The starting design is a 115-residue nanobody set against a helical surface of a HEAT repeat domain-containing protein from Hyphomicrobiales. Every structure here is computed, and whether a change strengthens, weakens or preserves binding is likewise calculated rather than measured.

Target sequence: MYIEKDALVGRCEPVSARVVRAAHLARQCVDQHQPDQVRAQAEAALTLLLDDPSPKVRMAMADVLSTSVHSPLHIVTALVADQPEVAGYILARSTLLNDADLIDRVAYGAPTMQVLIAARPHVSFAVSAAIAELGSNDAVD

Starting design: QVQLVESGGGLVQAGGSLRLSCAASGFTVSMHGTYWYRQAPGKEREWVAAIFFFESFTEYADSVKGRFTISRDNAKNTVYLQMNSLKPEDTAVYYCYVPFGPGYWGQGTQVTVSA

Modelled complex:
């Protein structure tokens, strides 16, 4: 039997299929009705997908993971350090980041990151103050 | 309370067009990725298109690339699926989906493409 084709199928998979799988795995990972083994396997697969070359694949998992308190912190931490289009999901929505993390991203991040953090449903006074202070510094003539 | 309501489905001849709408309430569509899925009779629900947080980023299943376009109107809090060059194999119930919370599905809208 020609075994090499089975081993190669995953590498040839188009971006569109990998996007769907990433979103599905992320959903499985955070779904507390799933067995522990299923959630652990999904987490392991997502950890590998952090290295997927397509930002759309990483965006798909970030979109799902940014909305759950059950998302693995190490994956959320890697996603928030990713390029802006991926990190923006985490910065705009994740409740796993504390005020210090958000303030660091305001201080270090591009203006689009500041806007995303300001758009969160709930922004603490400390984060609001940091946005006001650091954002106005960028607007100086 | 999050709610998604699809509309715009119907009967159309092959080669025709339809525009589906997914009207959202209870959240802001500009802040979340939105997905279209479809389910043909006797088949598993399959993904069709996605519009990401940054709306210039979209993705499509290979079977619909070049024919379908996903878009968003933030003022109406609505996501659209423009379906052109429809084929009988596009016949399905179409659902919109958002992944936050427990995951939210709309009720679906039937699209039927006659030969």
């Amino acid at each position: 039997m020609y075994i090499e084709k089975d081993a190669l199928v995953g590498r040839c998979e188009p971006v569109s299929a990998r996007v769907v799988r990433a979103a599905h795995l992320a959903r499985q990972c955070v779904d507390q009705h799933q067995p522990d083994q299923v959630r652990a396997q999904a987490e392991a697969a997502l950890t590998l997908l952090l290295d997927d070359p397509s930002p759309k694949v990483r965006m798909a998992m970030a979109d799902v993971l940014s909305t759950s308190v059950h998302s693995p912190l190490h994956i959320v931490t890697a996603l928030v350090a990713d390029q802006p289009e991926v990190a923006g999901y985490i910065l705009a929505r994740s409740t796993l980041l504390n005020d210090a993390d958000l303030i660091d991203r305001v201080a270090y991040g591009a203006p689009t990151m500041q806007v995303l953090i300001a758009a969160r449903p709930h922004v603490s006074f400390a984060v609001s103050a940091a946005i006001a202070e650091l954002g106005s510094n960028d607007a100086v003539d | 309370q999050v709610q998604l309501v699809e509309s715009g489905g119907g009967l159309v001849q092959a080669g025709g067009s339809l525009r589906l709408s997914c009207a959202a309430s209870g959240f802001t569509v500009s802040m979340h990725g939105t997905y279209w899925y479809r389910q043909a009779p006797g088949k598993e629900r399959e993904w069709v298109a996605a519009i990401f947080f940054f709306e210039s980023f979209t993705e499509y299943a290979d079977s619909v690339k070049g024919r379908f376009t996903i878009s968003r109107d933030n003022a109406k809090n609505t996501v659209y699926l423009q379906m052109n060059s429809l084929k009988p194999e596009d016949t399905a119930v179409y659902y919109c989906y958002v992944p936050f919370g427990p995951g939210y599905w709309g009720q679906g809208t039937q699209v039927t493409v006659s030969a």

Numbering runs sequentially along each chain, not by an antibody scheme. The binder's CDR1 hydrogen-bonds to target Asp63 and Arg93, while CDR3 reaches Arg27, Val64 and Thr67. CDR2 spreads four phenylalanines over a patch that includes target Lys56, Met59, Glu85 and Tyr89, and framework Trp47 rests on target Ser16 and Val20.

Each variant is made from the best design so far, the incumbent, and compared with it. Replacements are always in the binder.

## Variant 1: Gly103→Asn

Gly103, in CDR3, only grazes target Arg27. When you put Gly103→Asn into the binder, predicted affinity for the target falls. The variant has no reliable pose, so there are no new contacts to read. Glycine may allow a backbone shape that the loop needs.

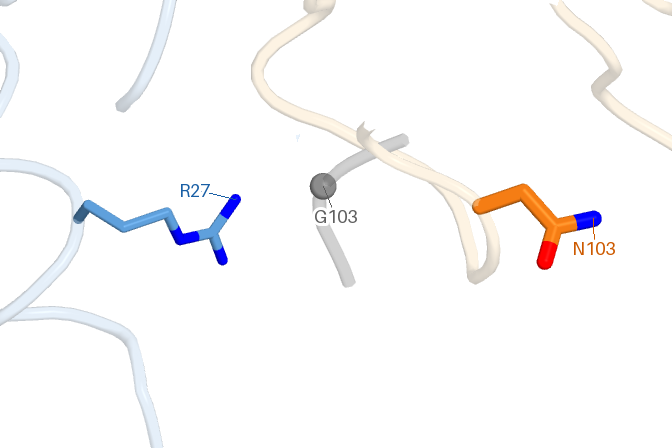
Gly103→Asn laid onto the earlier design's pose near target Arg27, with the old side chain gray, the new one orange and target residues blue. Here and below, any dashes link polar atoms that lie close in one sampled model; the discussion ignores those that don't recur across predictions.

## Variant 2: Phe57→Asp

Phe57, in CDR2, lies against target Lys56, Met59 and Glu85. Under Phe57→Asp, computed affinity goes down, and the binder cannot be placed with confidence. Aspartate gives up the ring's broad nonpolar face and brings a negative charge near Glu85, either of which could hurt.

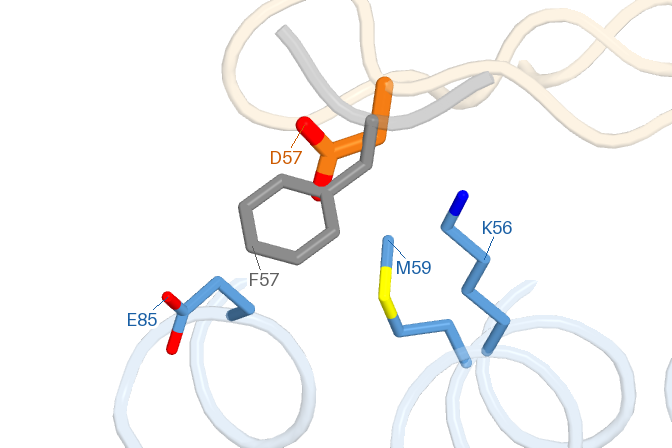
Phe57→Asp with target Lys56, Met59 and Glu85.

## Variant 3: Phe53→Leu

Phe53, also in CDR2, touches target Gly88, Tyr89, Ala92 and Leu116, and its backbone hydrogen-bonds to Tyr89. Swapped into the incumbent, Phe53→Leu boosts predicted binding and is carried forward.

Leucine keeps the hydrogen bond and the contacts with Gly88 and Tyr89 but no longer reaches Ala92 or Leu116. Elsewhere, binder Glu59 picks up target Val15. A smaller hydrophobic side chain may let the loop settle more comfortably, even though it touches less.

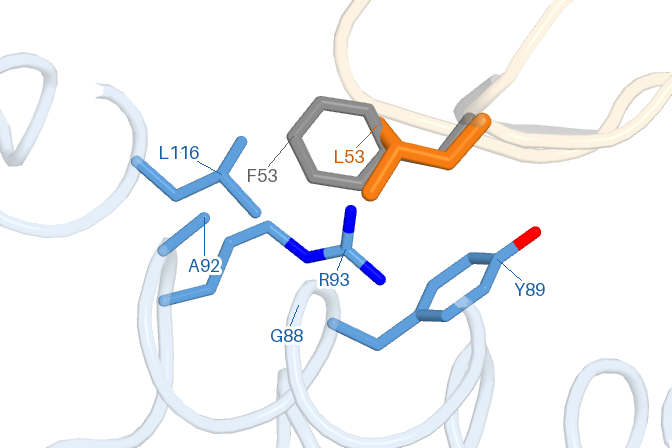
Phe53→Leu with target Gly88, Tyr89, Ala92, Arg93 and Leu116.

## Variant 4: His32→Phe

In the incumbent, His32 of CDR1 leans on target Arg93. His32→Phe leaves the binder's modelled hold on the target looser. No dependable pose emerges, and the old contact alone does not explain why one ring should do worse than another.

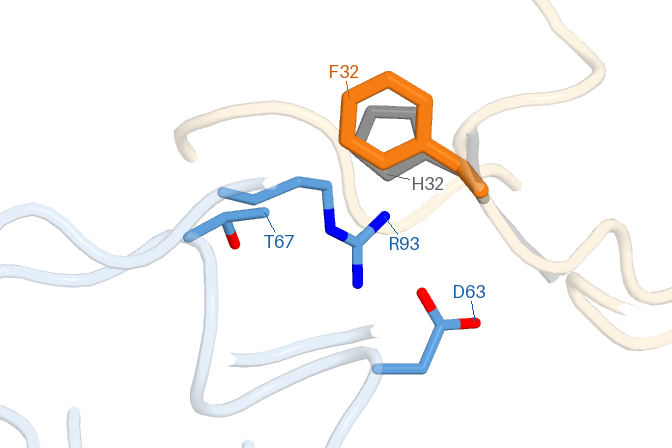
His32→Phe with target Asp63, Thr67 and Arg93.

## Variant 5: Pro99→Tyr

Pro99, in CDR3, sits against target Val64. Following Pro99→Tyr, the complex shows severely impaired binding in the prediction, and its arrangement is uncertain. A large ring may not fit where the compact proline sat.

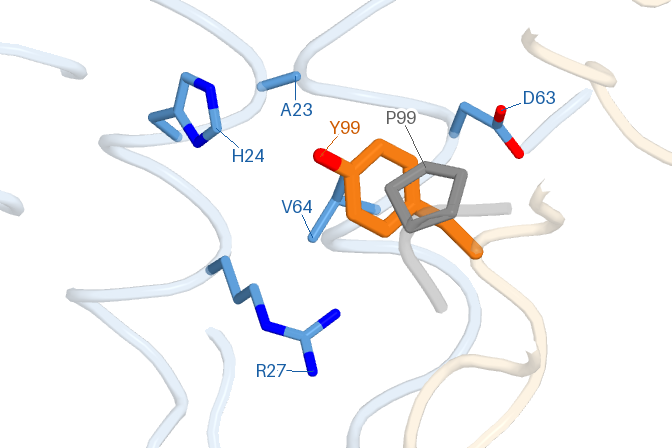
Pro99→Tyr with target Ala23, His24, Arg27, Asp63 and Val64.

## Variant 6: Phe57→Asn

This replacement puts a neutral amide in place of the ring that covers target Lys56, Met59 and Glu85. The prediction for Phe57→Asn is a large impairment, with no trustworthy pose. Since asparagine is uncharged, the loss of the ring now looks a likelier problem than repulsion from Glu85.

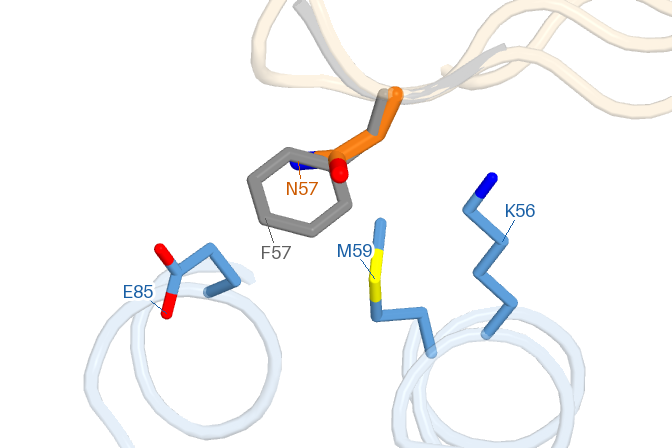
Phe57→Asn with target Lys56, Met59 and Glu85.

## Variant 7: Pro99→Ile

Here isoleucine takes over proline's place beside target Val64. When you put Pro99→Ile into the binder, expected affinity falls sharply, and the model finds no convincing placement. Hydrophobicity alone does not seem to suffice, and a branched side chain may crowd the site or distort the loop.

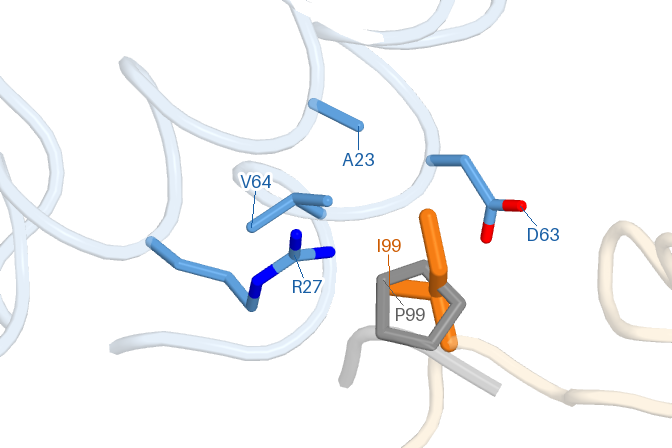
Pro99→Ile with target Ala23, Arg27, Asp63 and Val64.

## Variant 8: Phe57→Leu

Leucine offers a nonpolar substitute for the ring lying on target Lys56, Met59 and Glu85. Under Phe57→Leu, predicted affinity goes down steeply, and the pose is unresolved. The exchange that helped at binder position 53 does not transfer, perhaps because this patch needs a flat aromatic face.

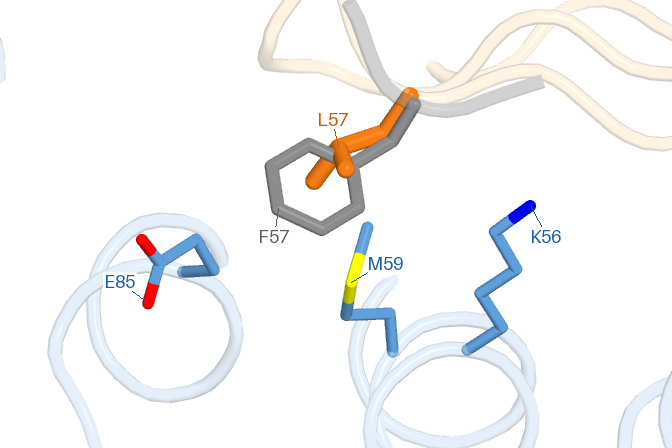
Phe57→Leu with target Lys56, Met59 and Glu85.

## Variant 9: Tyr97→Lys

Tyr97, at the base of CDR3, hydrogen-bonds to target Arg27 in the incumbent. Swapped in, Tyr97→Lys greatly impairs computed binding and yields no credible pose. Lysine cannot accept a hydrogen bond from arginine, and their positive charges probably repel.

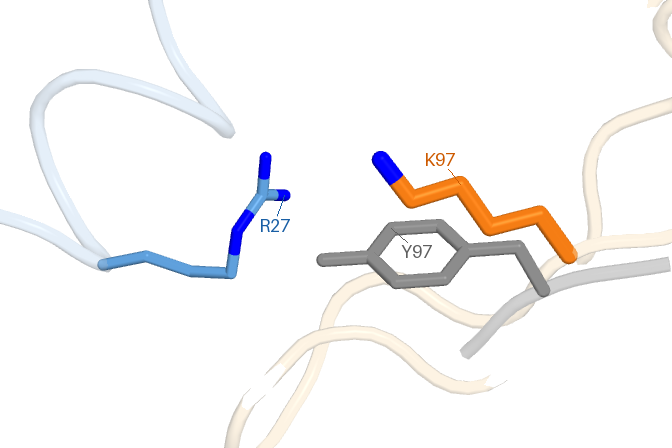
Tyr97→Lys with target Arg27.

## Variant 10: Pro102→Asp

The backbone of Pro102, in CDR3, hydrogen-bonds to target Arg27. Pro102→Asp leaves the predicted hold far looser, with no well-defined placement. An acid near arginine looks attractive, but proline's rigidity may matter more here by keeping the loop in shape.

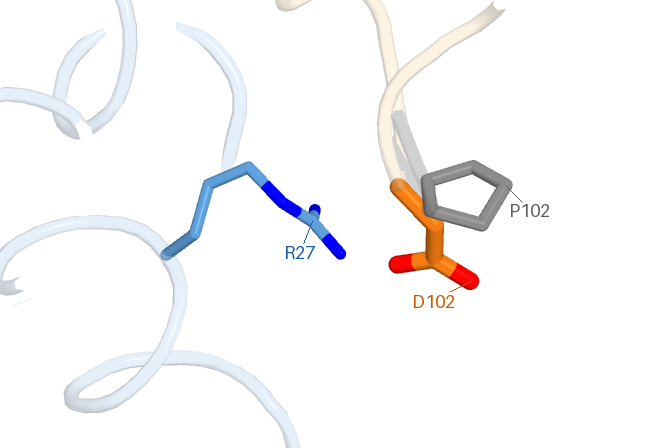
Pro102→Asp laid onto the earlier design's pose near target Arg27.

## Variant 11: His32→Phe, Gly33→Asn and Phe100→Asn

In CDR1, His32 touches target Arg93 and the Gly33 backbone hydrogen-bonds to target Asp63. In CDR3, Phe100 rests on target Thr67. Following the three replacements, the complex shows greatly improved binding in the model, and this variant becomes the incumbent.

Phe32 contacts both Arg93 and Thr67, while Asn100 merely brushes Thr67. Asn33 keeps the backbone bond, nestles against Asp63 and target Tyr89, and hydrogen-bonds to the tyrosine. Binder Phe52 loses target Ala60, and binder Pro102 loses its bond to Arg27.

Asn33 plausibly fills space that glycine left empty, and Phe32 may take over room vacated by Phe100. No single replacement can be credited, however. His32→Phe alone was unfavorable, so its effect may depend on its neighbors.

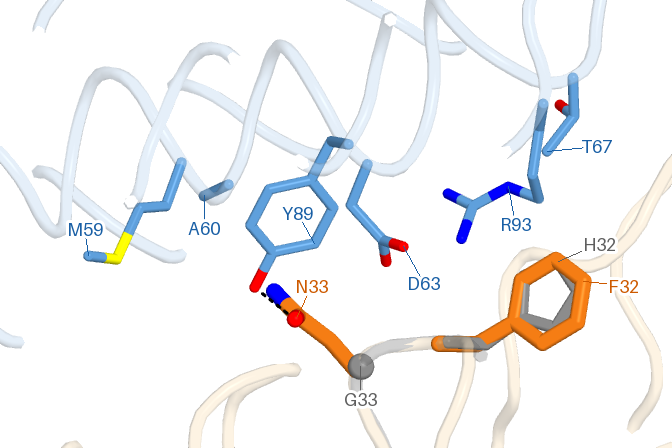
Gly33→Asn and His32→Phe with target Met59, Ala60, Asp63, Thr67, Tyr89 and Arg93.

## Variant 12: Phe57→Asp

This replacement returns in the new incumbent, where Phe57 still covers target Lys56, Met59 and Glu85. The computed verdict on Phe57→Asp is a probable impairment.

This time the contacts can be read: aspartate keeps Lys56 and Met59 but loses Glu85. Binder Met31 and Leu53 gain target Leu116, which does not compensate. The short acid apparently cannot span the patch as the ring does.

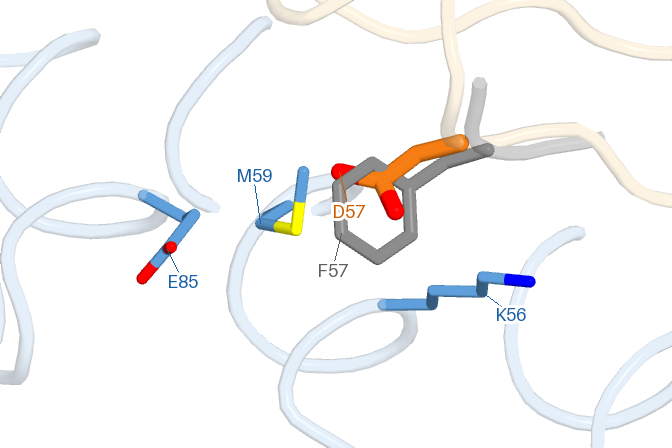
Phe57→Asp with target Lys56, Met59 and Glu85.

## Variant 13: Pro99→Asp

Pro99 still touches target Val64. When you put Pro99→Asp into the binder, predicted affinity rises, making this the new incumbent.

Aspartate retains Val64 and settles against target Arg27, forming a salt bridge with it. Binder Tyr97 gains a hydrogen bond and side-chain contact with Arg27, binder Gly101 loses its backbone bond to that arginine, and binder Met31 gains target Leu116.

The salt bridge probably outweighs the like charge of nearby target Asp63. Aspartate is also smaller than tyrosine or isoleucine, although those were tried in an earlier incumbent.

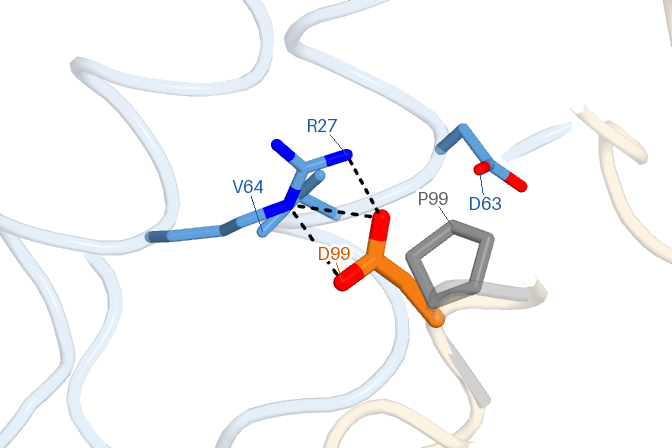
Pro99→Asp with target Arg27, Asp63 and Val64.

## Variant 14: Tyr35→Ala, Leu53→Pro and Gly101→Ala

Tyr35, in CDR1, lightly touches target Ala23, Arg27, Ala60 and Asp63. Leu53 contacts target Tyr89 and hydrogen-bonds to it through the backbone, while the Gly101 backbone now bonds to target Thr67. Under these three replacements, expected affinity goes down a long way, and no reliable pose remains.

Alanine at 35 could leave a cavity, proline could distort CDR2, and alanine at 101 could strain CDR3. Their effects cannot be separated.

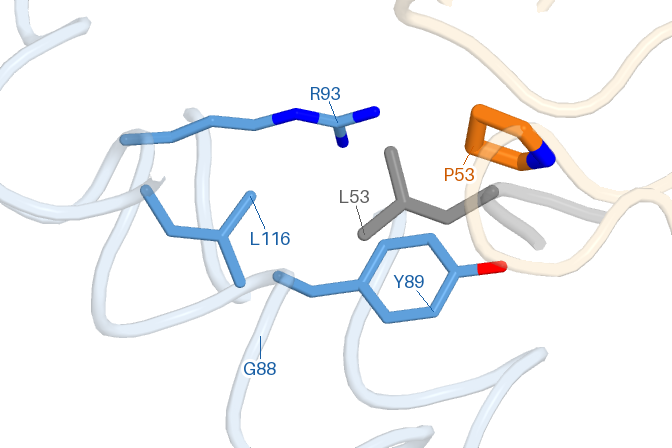
Leu53→Pro with target Gly88, Tyr89, Arg93 and Leu116.

## Variant 15: Phe57→Tyr

Tyrosine adds a hydroxyl to the ring resting on target Lys56, Met59 and Glu85. Swapped into the incumbent, Phe57→Tyr does not appreciably alter predicted binding, so phenylalanine stays. Tyrosine preserves the same contacts, supporting the inference that the aromatic ring is what matters.

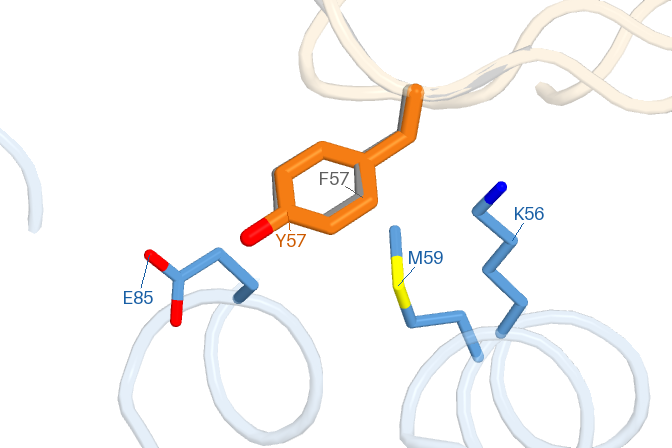
Phe57→Tyr with target Lys56, Met59 and Glu85.

## What this target wants

The best design is variant 13, which carries His32→Phe, Gly33→Asn, Phe53→Leu, Pro99→Asp and Phe100→Asn. Its interface is confidently modelled, and its predicted binding is far better than that of the starting design.

Final design: QVQLVESGGGLVQAGGSLRLSCAASGFTVSMFNTYWYRQAPGKEREWVAAIFLFESFTEYADSVKGRFTISRDNAKNTVYLQMNSLKPEDTAVYYCYVDNGPGYWGQGTQVTVSA

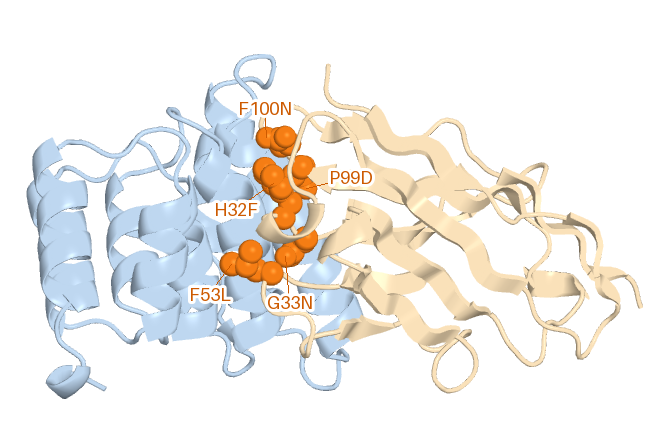
The final complex, with the target pale blue, the binder pale orange and side chains that differ from the start shown as orange spheres.

The predictions favor an aromatic ring at binder position 57, across target Lys56, Met59 and Glu85, but prefer leucine to phenylalanine at 53, beside target Tyr89. Around target Arg27, they favor a hydrogen-bonding tyrosine at 97 and a small acid at 99. Phe32, Asn33 and Asn100 are favored as a set, with the first two engaging target Asp63, Thr67, Tyr89 and Arg93. Binder Trp47, Phe52, Phe54 and Glu59, with its salt bridge to target Lys56, also carry the modelled interface but were never varied.

The predictions argue against nonaromatic side chains at 57, bulky hydrophobic ones at 99 and a positive charge at 97. They also counsel caution in replacing Pro102 or Gly103, which may shape CDR3 even while making little contact with the target.